User: This 82-residue minibinder is designed against an HNH endonuclease family protein from Rhodovulum sulfidophilum. How does it sit?

Starting design: DLRKGDKIELKATKNKEKKKYHLEITYIDGGYPIKNELFFSDEKIYEENKKLVEKAQKALENGEPMDPESRKLLATVLGIPL

Target: MAFPPDAVRVASLTLKQITSSLRVHGRWFAPYTGQVITDAGDLDIDHIVPLRYAWGHGAASWPAAKRARFARDPVNLLPVNASANRSKGARGPLEWLPPDPGFRCQYVLRFRRIAASYGLVQSAAEERELVALTGRVCGA

Structure prediction before any mutation:
Amino acid sequence: MAFPPDAVRVASLTLKQITSSLRVHGRWFAPYTGQVITDAGDLDIDHIVPLRYAWGHGAASWPAAKRARFARDPVNLLPVNASANRSKGARGPLEWLPPDPGFRCQYVLRFRRIAASYGLVQSAAEERELVALTGRVCGA
Amino acid sequence: DLRKGDKIELKATKNKEKKKYHLEITYIDGGYPIKNELFFSDEKIYEENKKLVEKAQKALENGEPMDPESRKLLATVLGIPL
Repeated sequence: MAFPPDAVRVASLTLKQITSSLRVHGRWFAPYTGQVITDAGDLDIDHIVPLRYAWGHGAASWPAAKRARFARDPVNLLPVNASANRSKGARGPLEWLPPDPGFRCQYVLRFRRIAASYGLVQSAAEERELVALTGRVCGA
Repeated sequence: DLRKGDKIELKATKNKEKKKYHLEITYIDGGYPIKNELFFSDEKIYEENKKLVEKAQKALENGEPMDPESRKLLATVLGIPL
């Protein structure tokens, strides 16, 4: 896999450096669980659309510069619980949703928007399922 | 709709005598608020971060590009997807 992982690692190192060396304390709302995190060690920077998911949906054919942009794009980065991030892995919305139901609509909308803006490819069956899922989590 | 209607609300509190500085940053995306708070003991670092958040707030209001340092800080530290 030719994605540079540096965007996630730089973000994690920056967060740890800010909180430890600058004596900054934080309270971060972690949208996947609805929890407030106060220990930077419990926080991960997540790719909303995972790199491995993107690889399987067209990113393998991108120029290296485009893959690097995708890996670092702030629209695709979200501080979340480390435990929820581990649970999600590289799964898309048809296989995993945030445990907090209150964020599910936003998650699916952001996922699909990011994927579309980068030209990731879904099958016709996947697209139908994603539309139905969007209606379920964003509808009344 | 990543930038349409998005807002940053900032509440900044400063107590110089006790060296307690506080930024409460709420990013509102499609009506969904994500509130994060940072607490500083160093006034210079507080002012630098406050300035970066204010730049980001203005950029969103004006539909302007955000500078790379502000984007990195907000996306990485404050959980604001820009």

Advisor: The binder's third strand pairs with a target strand, Glu37 and Phe39 making backbone hydrogen bonds with target Arg27 and His25. Binder Tyr32 and Ile34 rest against target Phe29, while Leu38 and Phe40 cover target Val24. The binder's second helix meets target Thr14 and Ile18, and salt bridges join binder Asp29 and Glu37 to target Arg110 and Arg27.

All structures and binding outcomes here are computer predictions, with designs judged by a model's interface score.

User: What does Lys72→Gln do in the binder?

Advisor: It is expected to help. Lys72, in the second helix, has no lasting target contact, whereas Gln72 grazes target Arg72, Pro74 and Leu77. Removing a positive charge near an arginine may ease the helix's approach. Binder Arg71 also gains a salt bridge with target Asp73, and Leu38 reaches target Trp28. This variant becomes the parent sequence, on which further substitutions are made.

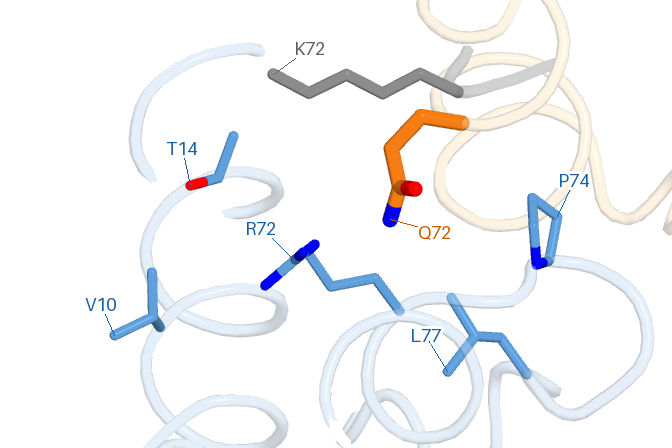
Lys72→Gln near target Arg72, Pro74 and Leu77, with the old side chain gray, the new one orange and target residues blue. The close-ups each come from a single predicted structure, whose polar contacts are dashed; the text goes by what most predictions agree on, which may be fewer bonds.

User: And Ile34→Thr?

Advisor: The predicted effect is strongly negative. Ile34, on the third strand, lies against target Phe29 and Pro31, and with threonine the binder cannot be placed reliably. A smaller, more polar side chain may cover that hydrophobic patch less well in this sequence.

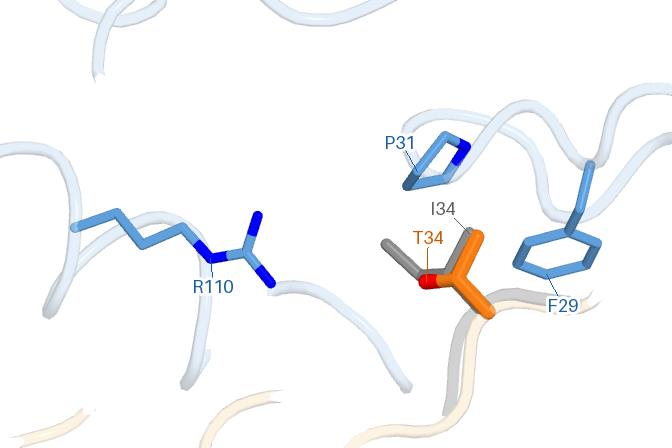
Ile34→Thr beside target Phe29 and Pro31.

User: What about Asp29→Tyr with Ala75→Val?

Advisor: This variant is expected to be a stronger binder, and it becomes the parent sequence. On the second strand, Tyr29 gives up aspartate's salt bridge but still lies against target Arg110, as aromatic rings often do with arginine. In the second helix, the larger Val75 meets target Leu77 where alanine met Pro74. Binder Gly30 gains a backbone hydrogen bond to target Gln106, while Val77 loses its bond to target Trp28. Neither substitution can be credited alone.

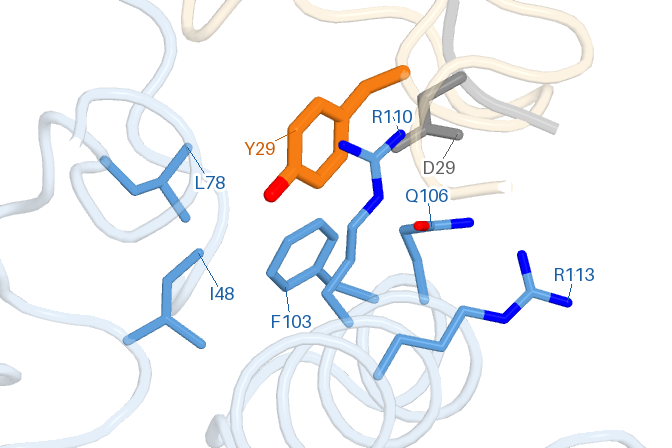
Asp29→Tyr with target Gln106, Arg110 and Arg113.

User: How do Ile34→Thr and Glu48→Lys fare together?

Advisor: They are far inferior by the score. Thr34 keeps target Phe29 but loses Pro31, and binder Leu38 and Arg71 lose target Trp28 and Pro74. Position 48, in the first helix, makes no stable contact with either charge. The parent sequence stays.

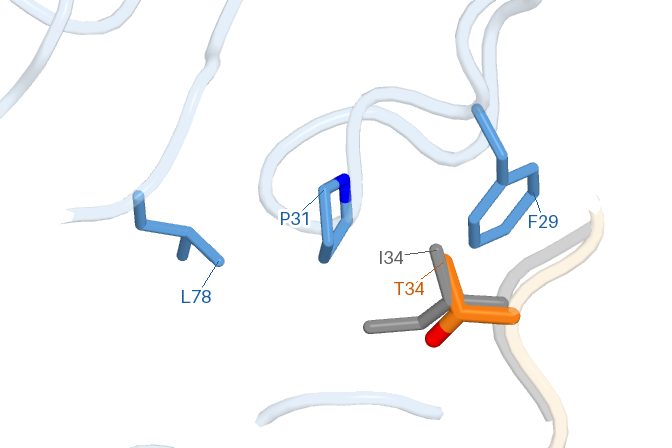
Ile34→Thr with target Phe29, Pro31 and Leu78.

User: And Gly31→Ser with Ile34→Thr?

Advisor: The pair is expected to hurt greatly. Binder loop position 31 engages nothing on the target before or after, though neighbouring Gly30 loses its bond to target Gln106. Thr34 again lacks isoleucine's contact with target Pro31, which may contribute.

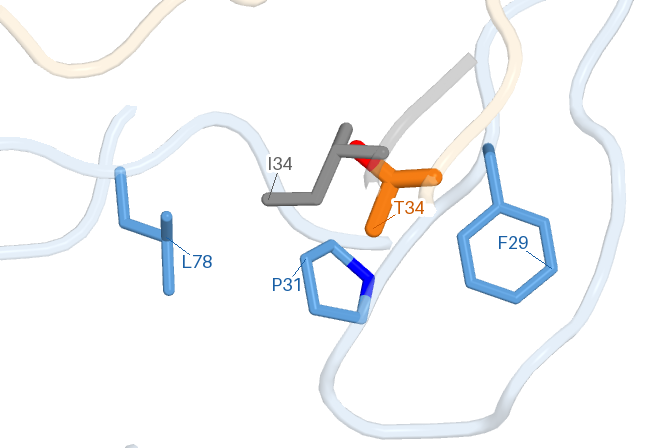
Ile34→Thr near target Phe29, Pro31 and Leu78.

User: What happens with Tyr27→Leu, Ile34→Thr and Asn49→Thr?

Advisor: The predicted effect is positive, and all three enter the parent sequence. Thr34 still misses target Pro31, so that loss cannot by itself explain the earlier setbacks. Binder Val75 and Pro81 now reach target Pro79, and binder Leu78 gains a backbone hydrogen bond to target Trp28, which Asn36 no longer touches.

Positions 27, on the second strand, and 49, in the first helix, have no lasting target contact in either form. One or both may adjust the binder's fold so that threonine is accommodated, but that is an inference.

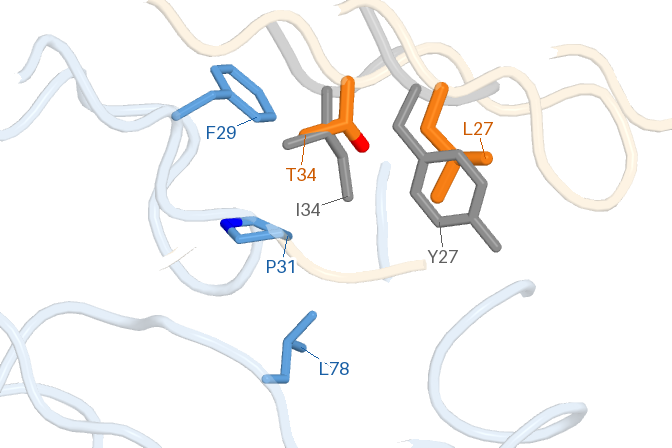
Ile34→Thr and Tyr27→Leu with target Phe29, Pro31 and Leu78.

User: What about Tyr32→Gly, Leu38→Ser and Arg71→Leu?

Advisor: This variant is expected to be a much weaker binder, and no reliable placement emerges. In the parent sequence, Tyr32 nestles against target Phe29, Phe103 and Gln106, Leu38 against target Val24 and Trp28, and Arg71 against target Pro74. Glycine and serine remove much of the third strand's nonpolar surface, a plausible cause, though the three effects cannot be separated.

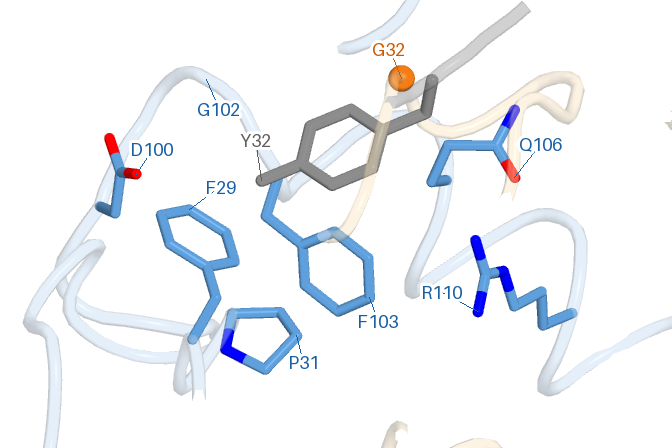
Tyr32→Gly, overlaid on the parent sequence's pose, with target Phe29, Phe103 and Gln106.

User: And Tyr46→Phe?

Advisor: The score is essentially unchanged. The substitution removes a hydroxyl from the first helix, where neither ring engages the target. It is not carried forward.

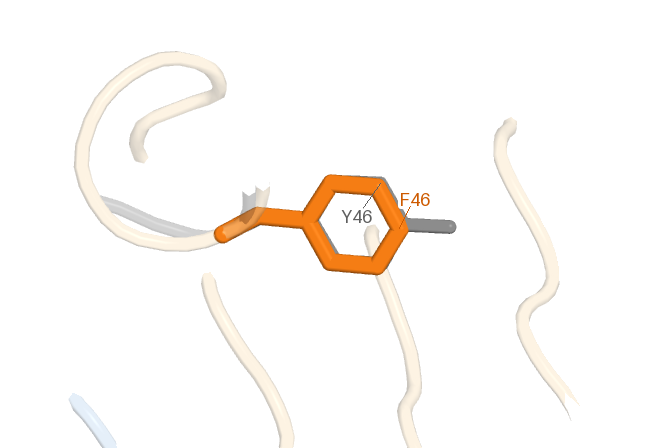
Tyr46→Phe, with no target residue close enough to draw.

User: How about Leu10→Val with Glu69→Lys?

Advisor: The predicted effect is neutral. Position 10, on the first strand, and position 69, in the second helix, stay off the interface, which may be why both a smaller side chain and a reversed charge are tolerated. Neither is kept.

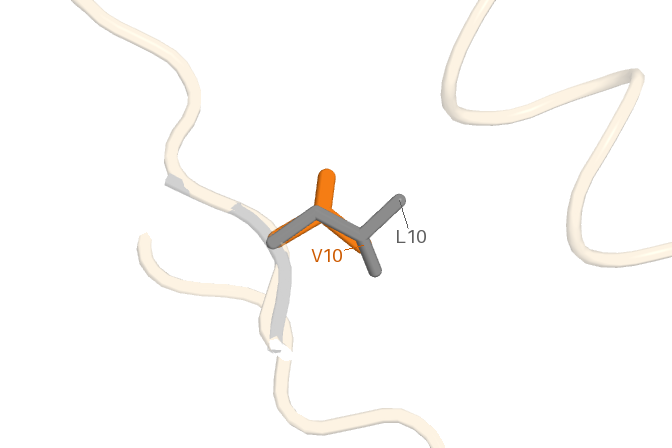
Leu10→Val, with no target residue in drawing range.

User: What if Leu10→Val is combined with Tyr46→Phe?

Advisor: Together they are expected neither to help nor to hurt. Both positions remain without persistent target contacts, and the parent sequence stands.

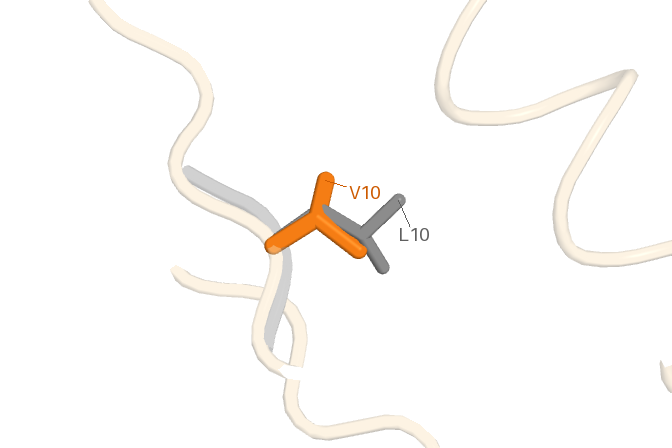
Leu10→Val, with no target residue near enough to show.

User: What do Asn36→Gln and Glu37→Arg do?

Advisor: They are expected to hurt badly, leaving the binder's position uncertain. On the third strand, Asn36 hydrogen-bonds to the backbone of target Phe29, and Glu37 holds target Arg27 through both backbone pairing and a salt bridge. Glutamine may be too long for the first bond, and arginine would set like charges together. Either could be responsible.

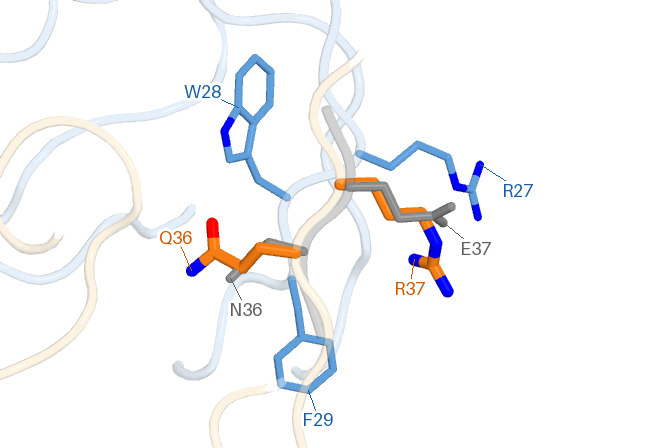
Asn36→Gln and Glu37→Arg, overlaid on the parent sequence's pose, with target Arg27, Trp28 and Phe29.

User: And Asn36→His alone?

Advisor: By the score, it is far inferior. His36 keeps the hydrogen bond to target Phe29 and adds packing against it, but binder Leu38 loses target Trp28. The ring may be too bulky here, although these modest contact changes do not fully explain so large a drop.

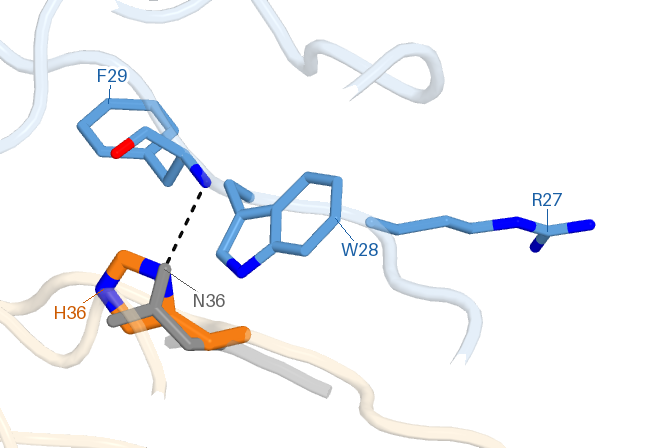
Asn36→His beside target Arg27, Trp28 and Phe29.

User: What about Phe39→Trp, Ser41→Glu and Gln72→Trp?

Advisor: This variant is expected to bind about as well as the parent sequence. Trp39 keeps the strand pairing with target His25 and still touches Arg27, but its packing shifts from His25 to Gly26. In the following loop, Glu41 replaces serine's hydrogen bond to target Arg23 with a salt bridge. Trp72 settles against target Val10, Arg72 and Leu77, where glutamine only brushes the surface.

Meanwhile, binder Tyr29 loses target Arg110, and Gly30 its bond to target Gln106. Gains and losses may cancel, and the substitutions are not kept.

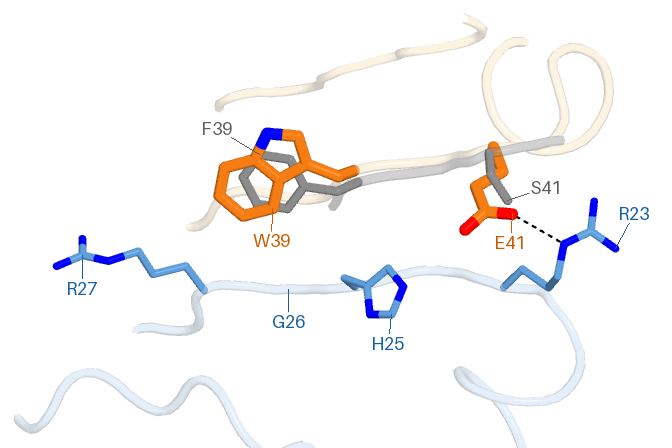
Phe39→Trp and Ser41→Glu with target Arg23, His25, Gly26 and Arg27.

User: How does Leu10→Val fare with Lys55→Glu?

Advisor: It comes out about level by the score. Neither position 10 nor position 55, in the first helix, engages the target before or after. Contacts shift elsewhere, with binder Val75 moving from target Pro79 to Pro74, but the parent sequence stays.

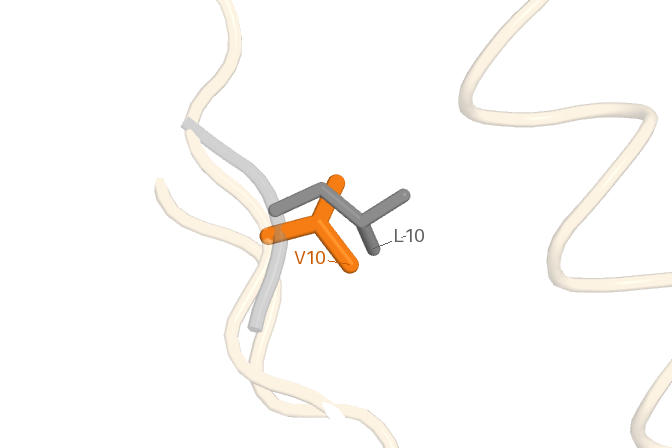
Leu10→Val, with the target too distant to draw.

User: And Tyr46→Phe with Lys55→Glu?

Advisor: Little change in binding is predicted, so neither is retained. Both first-helix positions remain outside the interface. Binder Asn36 regains contact with target Trp28 while binder Leu78 loses its bond there, part of an apparently even exchange.

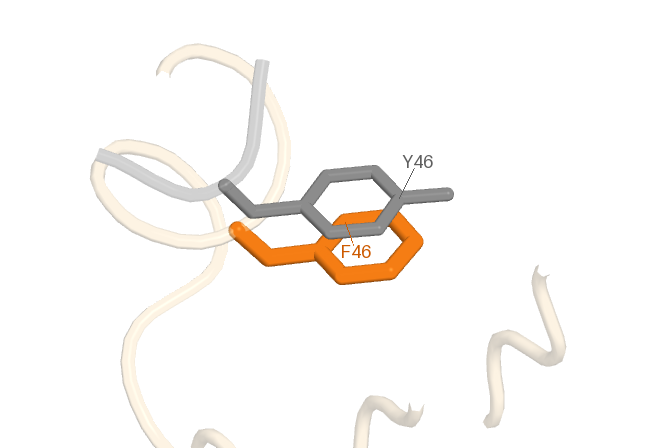
Tyr46→Phe, with no target residue near enough to appear.

User: What about Tyr29→Ser, Gly30→Thr and Tyr32→Trp?

Advisor: The predicted effect is sharply negative, with no dependable arrangement of the complex. In the parent sequence, Tyr29 lies against target Arg110 and hydrogen-bonds to Arg113, Gly30 bonds to target Gln106, and Tyr32 meets target Phe29 and Phe103. Serine lacks tyrosine's reach, threonine may strain the loop, and tryptophan may crowd its site, but no single cause is isolated.

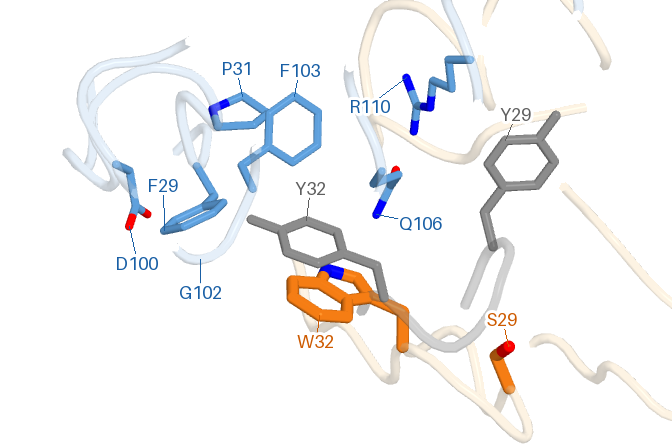
Tyr32→Trp and Tyr29→Ser, overlaid on the parent sequence's pose, with target Phe29, Phe103, Gln106 and Arg110.

User: Which design is best overall?

Advisor: The one carrying Tyr27→Leu, Asp29→Tyr, Ile34→Thr, Asn49→Thr, Lys72→Gln and Ala75→Val. It is expected to be a much stronger binder than the starting design, and its interface is modelled with confidence.

Final design: DLRKGDKIELKATKNKEKKKYHLEITLIYGGYPTKNELFFSDEKIYEETKKLVEKAQKALENGEPMDPESRQLLVTVLGIPL

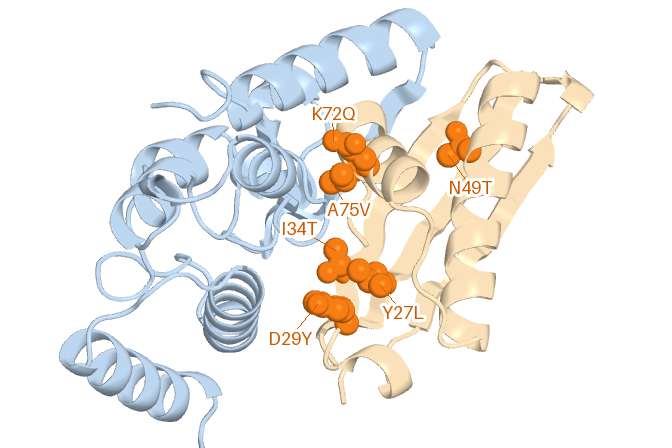
The whole final complex, target pale blue and binder pale orange, with side chains that differ from the start as orange spheres.

User: What does this target want from a binder?

Advisor: The predictions favor a strand paired with target His25 and Arg27. Along it, they favor a compact asparagine at binder position 36 to meet the backbone of target Phe29. With less certainty, because these positions change only in groups, they favor tyrosine at 32 against target Phe29 and Phe103, an acid at 37 facing target Arg27, and a hydrophobic residue at 38 over target Val24 and Trp28. Position 39 appears to accept phenylalanine or tryptophan.

Around that strand, the favored binder has Tyr29 by target Arg110 and Arg113, glycine at 30, Val75 against target Leu77 and Pro79, and neutral glutamine rather than lysine at 72.

The predictions argue against histidine at 36, and against the combinations that strip side chains at 29, 32 or 38 or reverse the charge at 37. Threonine at 34 is favored only alongside Leu27 and Thr49; otherwise isoleucine fares far better. The substitutions at 10, 46, 55 and 69 offer little, and extra contacts alone do not ensure stronger predicted binding.